An exposed strand edge beside an oily patch poses a double chemical problem: the backbone needs hydrogen-bond partners, while the hydrophobic side chains need covering without stranding the charges around them. The target here, a relaxase from Enterobacterales (possibly just one domain), offered such a site to a 75-residue minibinder. All structures and outcomes below were computed, and none was tested at the bench.

Target sequence: MLIRVKGYNDGGKEYLEEGKKNGRDLTREELDDRVILYGDLDLTQMIYRQIPDKGQERYVSFTLSFREEYVANETLLAITQEFKDFLMYAYEEEEYNFYAEAHIPKIKFLPDQKTGKMIERKPHIHILVPRKICYPAGK

Starting binder: GKLRFKPVEAERDGKEMMAVFAYDEDEVSEEVLREVDRLGRETLESGEDRRERVGNVEMVILFDEDGNVAAARLR

The predicted pose of the binder on its target:
């Protein structure tokens, strides 16, 4: 499993719902099945948008990228719970917001735009955590 | 084995940096995790891509153009 960590100011909901991934002219709906694993995306967006916008990062995105072509939904749920427990163990539930959804490829292979080589697409878990009272323990 | 997560944190140019590694608890020893922690912090402080063998795993940390952690993995 490969993990990306990046902060953003806005746009998380639009990327997850409608964004195109590496494929030109392909929609999220055409590329992936979206499976909600935890939380409410509208609530998460509302929370990070309440942070006054000074051009700073208002949420952190974690992307958990699997090597496996198939991961059962119950496994995705268990991994998400383990990650949430790891990340948020020093906080009470009401002190933070956490959203997770899986993207399960509908299209298994897409050509690389530069090389034309086929890239095998695999499941990802996308996690959004607003930067409002929601840092891991020890920060 | 059971999947676990190992955070590595450092500061670079006043910005807090974080990498998170997924690993199998039965395949990665505490000794390897301590070395991943040490080398990982050094890597985050430098901001330079790193691929290095640590015991039985290869630690990979890659950065994007903005200096964020684009990928962190043990393989």
């Amino acid at each position: 499993m490969l993990i990306r960590v990046k902060g953003y100011n806005d746009g998380g909901k639009e990327y997850l719902e409608e964004g195109k991934k590496n494929g030109r002219d392909l929609t999220r709906e055409e590329l992936d099945d979206r499976v909600i694993l935890y939380g409410d995306l509208d609530l998460t967006q509302m929370i990070y948008r309440q942070i006054p916008d000074k051009g700073q990062e208002r949420y952190v995105s974690f992307t958990l990228s699997f090597r496996e072509e198939y991961v059962a939904n119950e496994t995705l749920l268990a991994i998400t719970q383990e990650f949430k427990d790891f990340l948020m163990y020093a906080y009470e539930e009401e002190e933070y917001n956490f959203y997770a959804e899986a993207h399960i490829p509908k299209i298994k292979f897409l050509p690389d735009q530069k090389t034309g080589k086929m890239i095998e697409r695999k499941p990802h878990i996308h996690i959004l955590v607003p930067r409002k009272i929601c840092y891991p323990a020890g920060k | 084995g059971k999947l676990r997560f190992k955070p590595v944190e450092a500061e670079r140019d006043g910005k807090e940096m974080m990498a998170v590694f997924a690993y199998d608890e039965d395949e990665v020893s505490e000794e390897v995790l301590r070395e991943v922690d040490r080398l990982g912090r050094e890597t985050l402080e430098s901001g330079e891509d790193r691929r290095e063998r640590v015991g039985n795993v290869e630690m990979v940390i890659l950065f994007d153009e903005d200096g964020n952690v684009a990928a962190a993995r043990l393989r």

At the start, the binder's fifth strand paired with the target's backbone at Ile3 and Val5. Its first two strands covered the target's Ile3 and the helix bearing Ile79, Phe83 and Phe86, with salt bridges nearby. Each variant was made from the best design so far, the incumbent, and compared with it. All mutations were in the binder.

The first variant changed glutamate 11 to isoleucine and leucine 62 to glutamate, two strand residues without steady target contact. The predicted outcome for engagement of the target was an improvement, and this became the incumbent. Neither new residue made steady contact either, so the interface did not explain the gain. Isoleucine suits strands and may have steadied the fold.

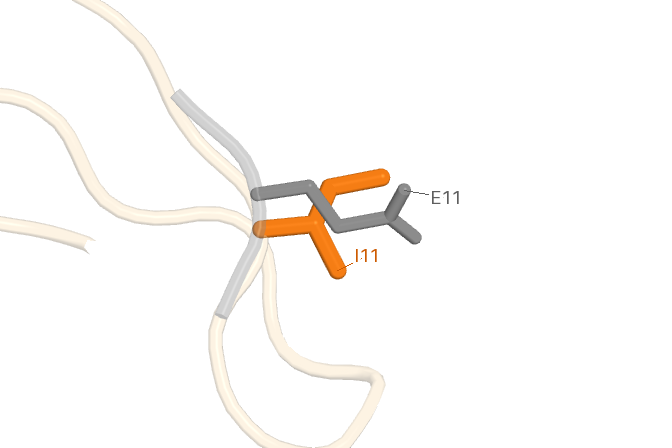
Glutamate 11 to isoleucine, with no target residue near enough to draw; close-ups show old side chains in gray, new ones in orange and target residues in blue. Only one of the repeated predictions is pictured each time, with dashes for its possible hydrogen bonds; some don't hold up in repeat predictions, and the text doesn't count them.

Next came threonine 43 to serine, in the helix, and glutamate 52 to glutamine, in the third strand. Neither original residue had lasting contact with the target. The variant showed sharply reduced predicted binding. It could not be placed reliably, and the contacts offered no explanation for so large an effect.

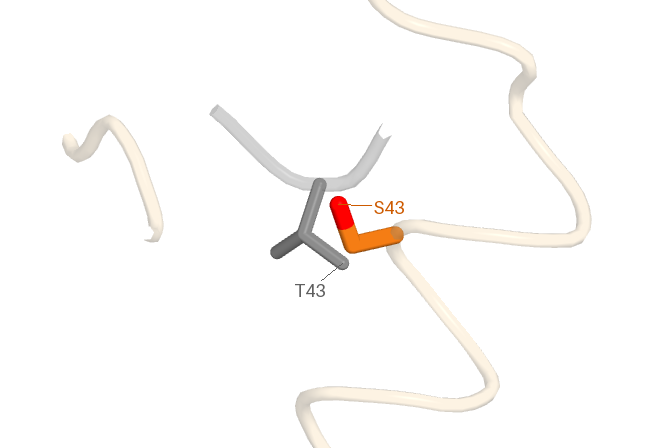
Threonine 43 to serine, with no target residue close enough to appear.

Leucine 3 to isoleucine was paired with methionine 18 to proline. Leu3 had rested on the target's Ile79, and Met18 on its Phe62. With these applied, contact was expected to weaken greatly. The binder's Ile3 only grazed the target's Met1 and Glu82, Pro18 only grazed its Val5, and the backbone bond from Val69 to that valine disappeared. Proline lacks an amide hydrogen and may have distorted the sheet, though either mutation could have contributed.

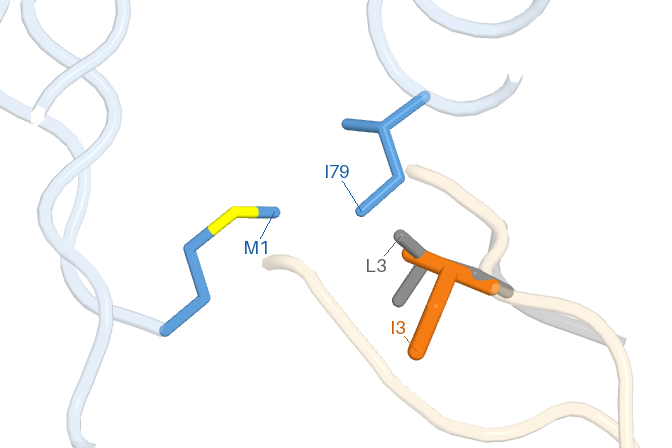
Leucine 3 to isoleucine beside the target's Met1 and Ile79.

Valine 20 to threonine and arginine 73 to phenylalanine altered residues lying against the target's Ile3 and Phe86, and its Leu2, respectively. Adding them was predicted to make binding much weaker. No dependable pose emerged. Threonine keeps valine's shape but swaps a methyl for a hydroxyl, plausibly a costly group to bury among hydrocarbons.

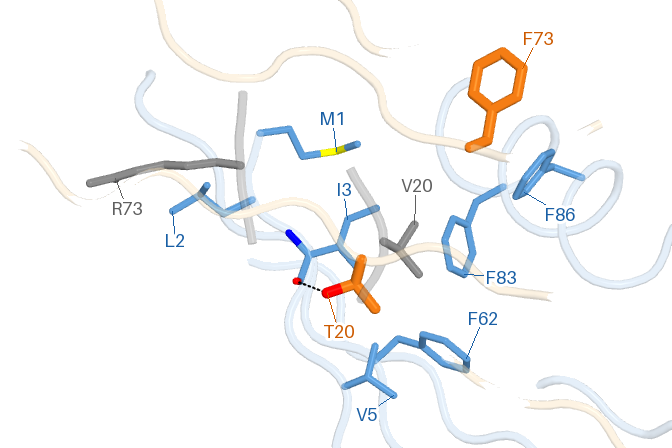
Valine 20 to threonine and arginine 73 to phenylalanine, with target residues including Leu2, Ile3 and Phe86.

Arginine 4 to tryptophan came with phenylalanine 5 to glutamate. The binder's Arg4 had formed a salt bridge with the target's Glu82, while Phe5 nestled among its Ile3, Glu82, Phe83 and Phe86. Modelled engagement faded severely. The complex had no credible arrangement, perhaps because the pair removed a favorable charge and put an acid into an oily pocket beside another acid.

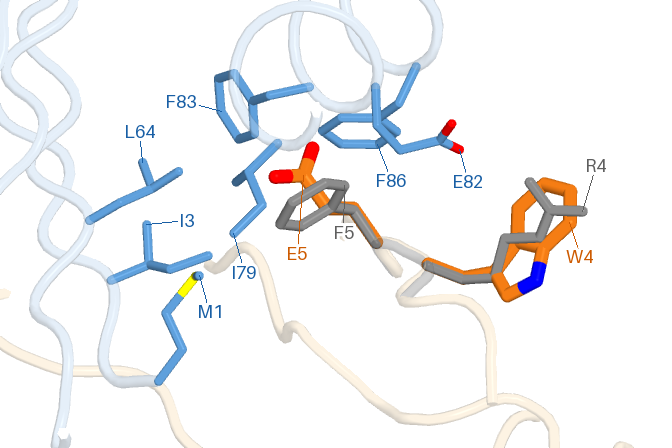
Phenylalanine 5 to glutamate and arginine 4 to tryptophan, overlaid on the earlier pose near the target's Ile3, Glu82, Phe83 and Phe86.

Phenylalanine 5 to tyrosine revisited that pocket, alongside lysine 15 to proline at a residue that had paired with the target's Glu57. The computed outcome was a large loss. The binder found no convincing placement. Tyrosine's hydroxyl may have lacked room or a partner, but proline also removed a charge and could have disrupted the second strand.

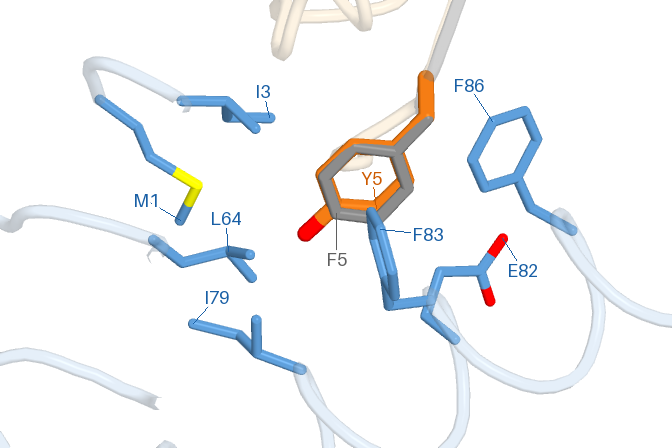
Phenylalanine 5 to tyrosine, laid onto the earlier pose among the target's Ile3, Leu64, Phe83 and Phe86.

Another variant combined leucine 3 to phenylalanine, at the contact with the target's Ile79, and alanine 72 to proline, where the backbone had hydrogen-bonded to the target's Ile3. It showed greatly reduced predicted binding. Its position on the target was uncertain. Proline cannot donate a backbone hydrogen bond, making spoiled strand pairing a reasonable suspicion.

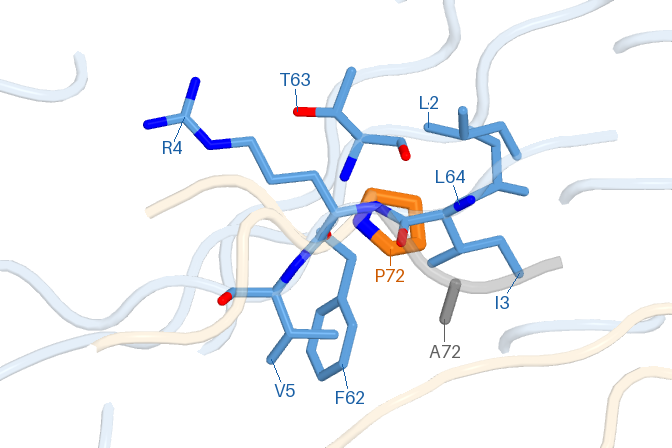
Alanine 72 to proline, superimposed on the earlier pose by the target's Leu2, Ile3 and Arg4.

Asparagine 68 to glutamine and alanine 72 to tyrosine both fell in the pairing strand, where Asn68 had leaned on the target's Lys6 and Ala72 had bonded to its Ile3. Contact was expected to weaken markedly. The binder shifted, leaving Gln68 without steady contact and Tyr72 just brushing the target's Val5 and Gly7. Contacts with the target's Met1, Arg4 and Phe62 were lost too. The bulky ring may not have fitted the original arrangement.

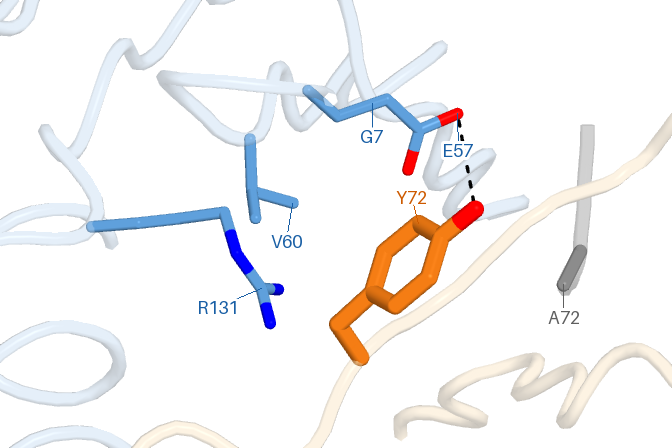
Alanine 72 to tyrosine, with the old binder laid onto the new pose near the target's Gly7, Glu57, Val60 and Arg131.

Methionine 18 to glycine and alanine 71 to valine changed residues that had touched the target's Phe62 and Leu2, respectively. Adding them was predicted to make binding far weaker. No trustworthy pose remained. Glycine removes the side chain and loosens a strand, while valine may have crowded the paired backbones.

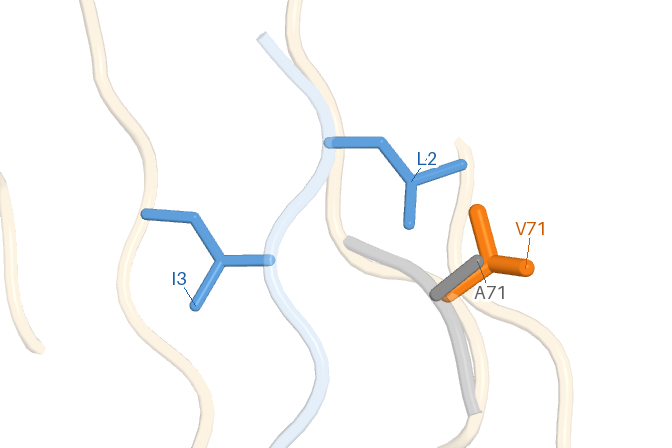
Alanine 71 to valine, overlaid on the earlier pose beside the target's Leu2 and Ile3.

Proline 7 to methionine was tried with arginine 73 to leucine. Pro7 had sat against the target's Phe86, and Arg73 against its Leu2. Modelled engagement intensified, and this variant became the incumbent. Met7 kept the Phe86 contact, while Leu73 had no steady partner. The binder's Met18 and Val20 gained packing on the target's Val5, and Val20 also reached its Phe62. Meanwhile, Asp64 and Asp66 lost their salt bridges to the target's Lys6, and Ala71 came off its Leu2. Better hydrophobic seating apparently outweighed those losses, although neither mutation could be credited alone.

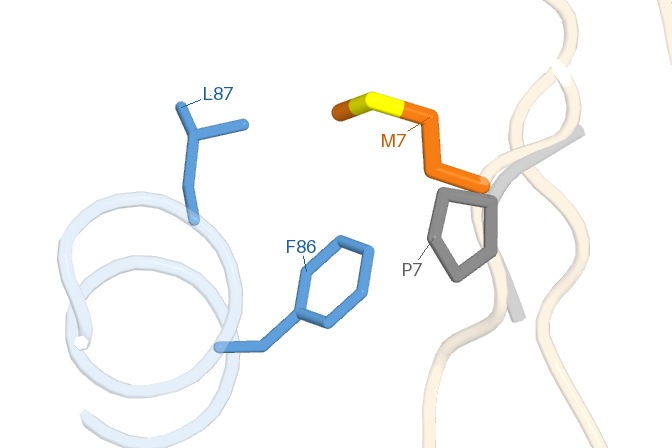
Proline 7 to methionine beside the target's Phe86 and Leu87.

Phenylalanine 5 to valine and valine 20 to tyrosine followed. Phe5's pocket now included the target's Leu64, and Val20 touched its Ile3, Val5, Phe62 and Phe86. The predicted outcome was a heavy loss. No reliable complex formed, suggesting that a larger residue at one position could not make up for a smaller one at the other.

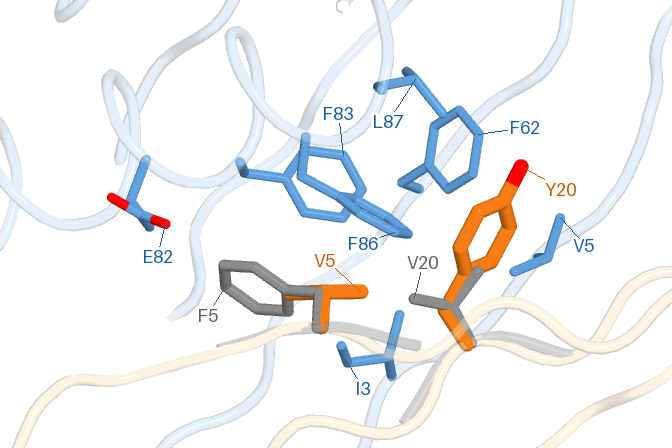
Valine 20 to tyrosine and phenylalanine 5 to valine, laid onto the earlier pose near the target's Ile3, Val5, Phe62 and Phe86.

Phenylalanine 5 to isoleucine, in the same pocket, accompanied alanine 70 to asparagine, at a contact with the target's Leu2. This variant showed much reduced computed binding. Its placement was unresolved. Isoleucine is hydrophobic but lacks the ring's reach and flat face, and asparagine brought a polar group to a nonpolar contact; either could have mattered.

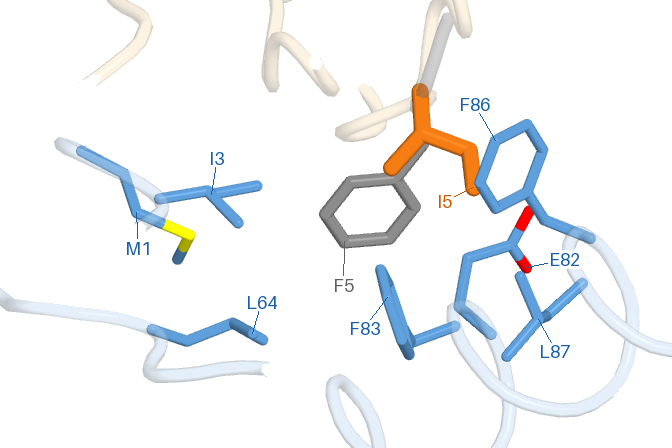
Phenylalanine 5 to isoleucine, overlaid on the earlier pose among the target's Ile3, Leu64, Phe83 and Phe86.

Leucine 3 to asparagine was combined with asparagine 68 to glutamine. Leu3 had covered the target's Ile79, and Asn68 now lay on the target's Arg4. Contact was expected to weaken. Gln68 packed against the target's Lys6 and hydrogen-bonded to its Glu57 and Gly7 backbone. However, Asn3 only skimmed the target's Ile79 and Glu82, and the binder's Arg4 lost its bridge to Glu82. The new polar bonds evidently did not compensate.

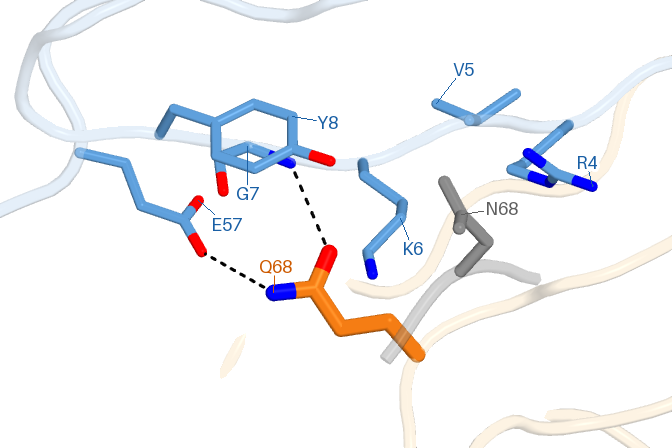
Asparagine 68 to glutamine near the target's Arg4, Lys6, Gly7 and Glu57.

Aspartate 64 to glutamate and aspartate 66 to asparagine addressed a salt bridge to the target's Arg4 and a backbone hydrogen bond to its Lys6, respectively. Adding them made predicted binding essentially no different, and the incumbent stayed. Glu64 kept the bridge and also packed on that arginine, while Asn66 kept the backbone bond. Presumably the first needed only an acid, and the second needed no charge.

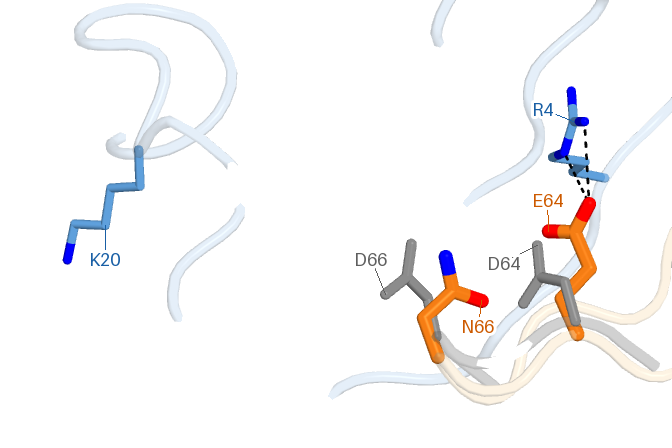
Aspartate 64 to glutamate and aspartate 66 to asparagine, with the target's Arg4 and Lys20.

Glutamate 65 to tyrosine and alanine 72 to leucine changed a loop residue that had grazed the target's Lys114 and a strand residue resting on its Leu2. Modelled engagement remained about steady, so neither was kept. Tyr65 packed on Lys114, and Leu72 touched the target's Met1 as well as Leu2. These added contacts were probably too peripheral to help.

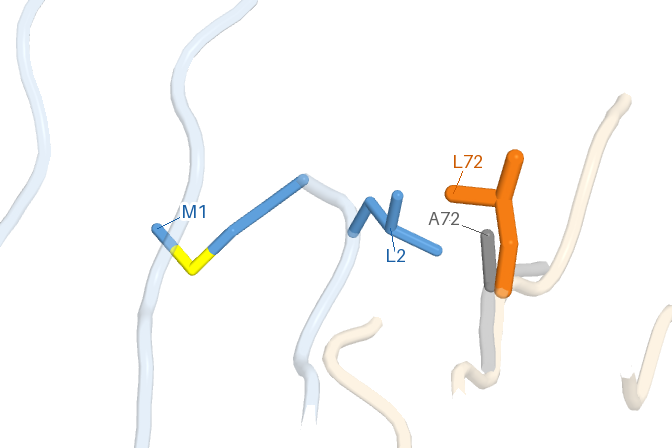
Alanine 72 to leucine beside the target's Met1 and Leu2.

Phenylalanine 5 to threonine returned to the pocket, together with leucine 74 to isoleucine at a glancing contact with the target's Arg67. The computed outcome was a large loss. Thr5 still touched the target's Phe83 and Phe86 but not its Ile3, Leu64 or Glu82, and Ile74 had no steady contact. The binder's Val20 traded the target's Phe86 for Phe83, while Lys15 and Met18 lost its Glu57 and Val5, respectively. An underfilled pocket may have unsettled the neighboring strand.

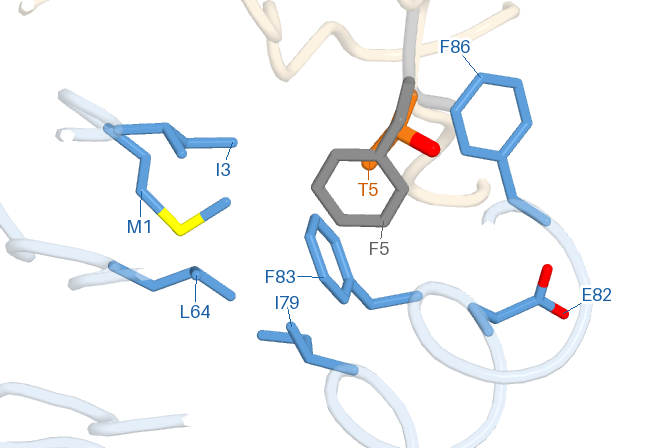
Phenylalanine 5 to threonine among the target's Ile3, Leu64, Glu82, Phe83 and Phe86.

Lysine 15 to arginine and alanine 71 to serine involved the salt bridge to the target's Glu57 and a backbone bond now joining Ala71 to the target's Ile3. The variant showed reduced predicted binding. Arg15 made no steady contact despite its charge. Ser71 and Leu73 packed on the target's Leu2, and the Ile3 bond passed to Ala72. The binder's Val20, Asp66 and Asn68 lost contacts with the target's Val5, Lys6 and Arg4, respectively, suggesting a less favorable seating of the sheet.

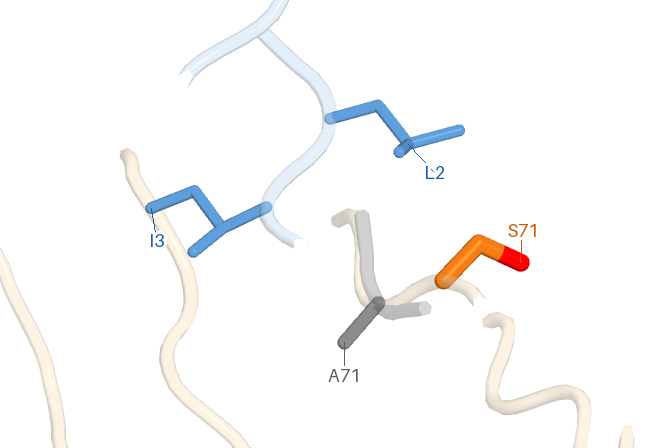
Alanine 71 to serine next to the target's Leu2 and Ile3.

The best design carried glutamate 11 to isoleucine, leucine 62 to glutamate, proline 7 to methionine and arginine 73 to leucine. Its predicted binding was far better than the starting design's, with a confidently modelled interface.

Final binder: GKLRFKMVEAIRDGKEMMAVFAYDEDEVSEEVLREVDRLGRETLESGEDRRERVGNVEMVIEFDEDGNVAAALLR

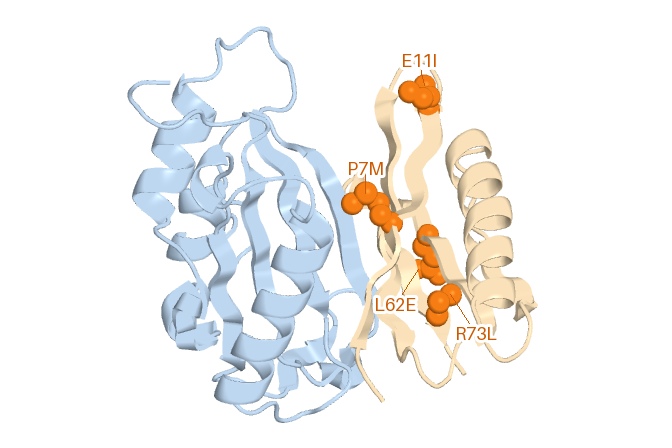
The whole final complex, with the target pale blue, the binder pale orange and side chains that differ from the start as orange spheres.

Because mutations came in pairs, the lessons for single positions remained inferences. The predictions favored phenylalanine at binder position 5, filling the pocket of the target's Ile3, Leu64, Phe83 and Phe86; every variant replacing it fared far worse. Around it they favored nonpolar side chains: Leu3 on the target's Ile79, Met7 on its Phe86, and Met18 and Val20 over its Val5 and Phe62. They also favored an intact strand at binder positions 69 to 72, with Val69 and Ala71 bonding to the target's Val5 and Ile3 backbone and small residues at 70 and 71.

At the rim, the favored design set Arg4 against the target's Glu82, Lys15 against its Glu57, and an acid at position 64 against its Arg4. Extra peripheral contacts brought no predicted gain. The changes to avoid, on these predictions, were proline or glycine substitutions in the contacting strands, polar groups in the hydrophobic patch, and large rings at binder positions 20 and 72.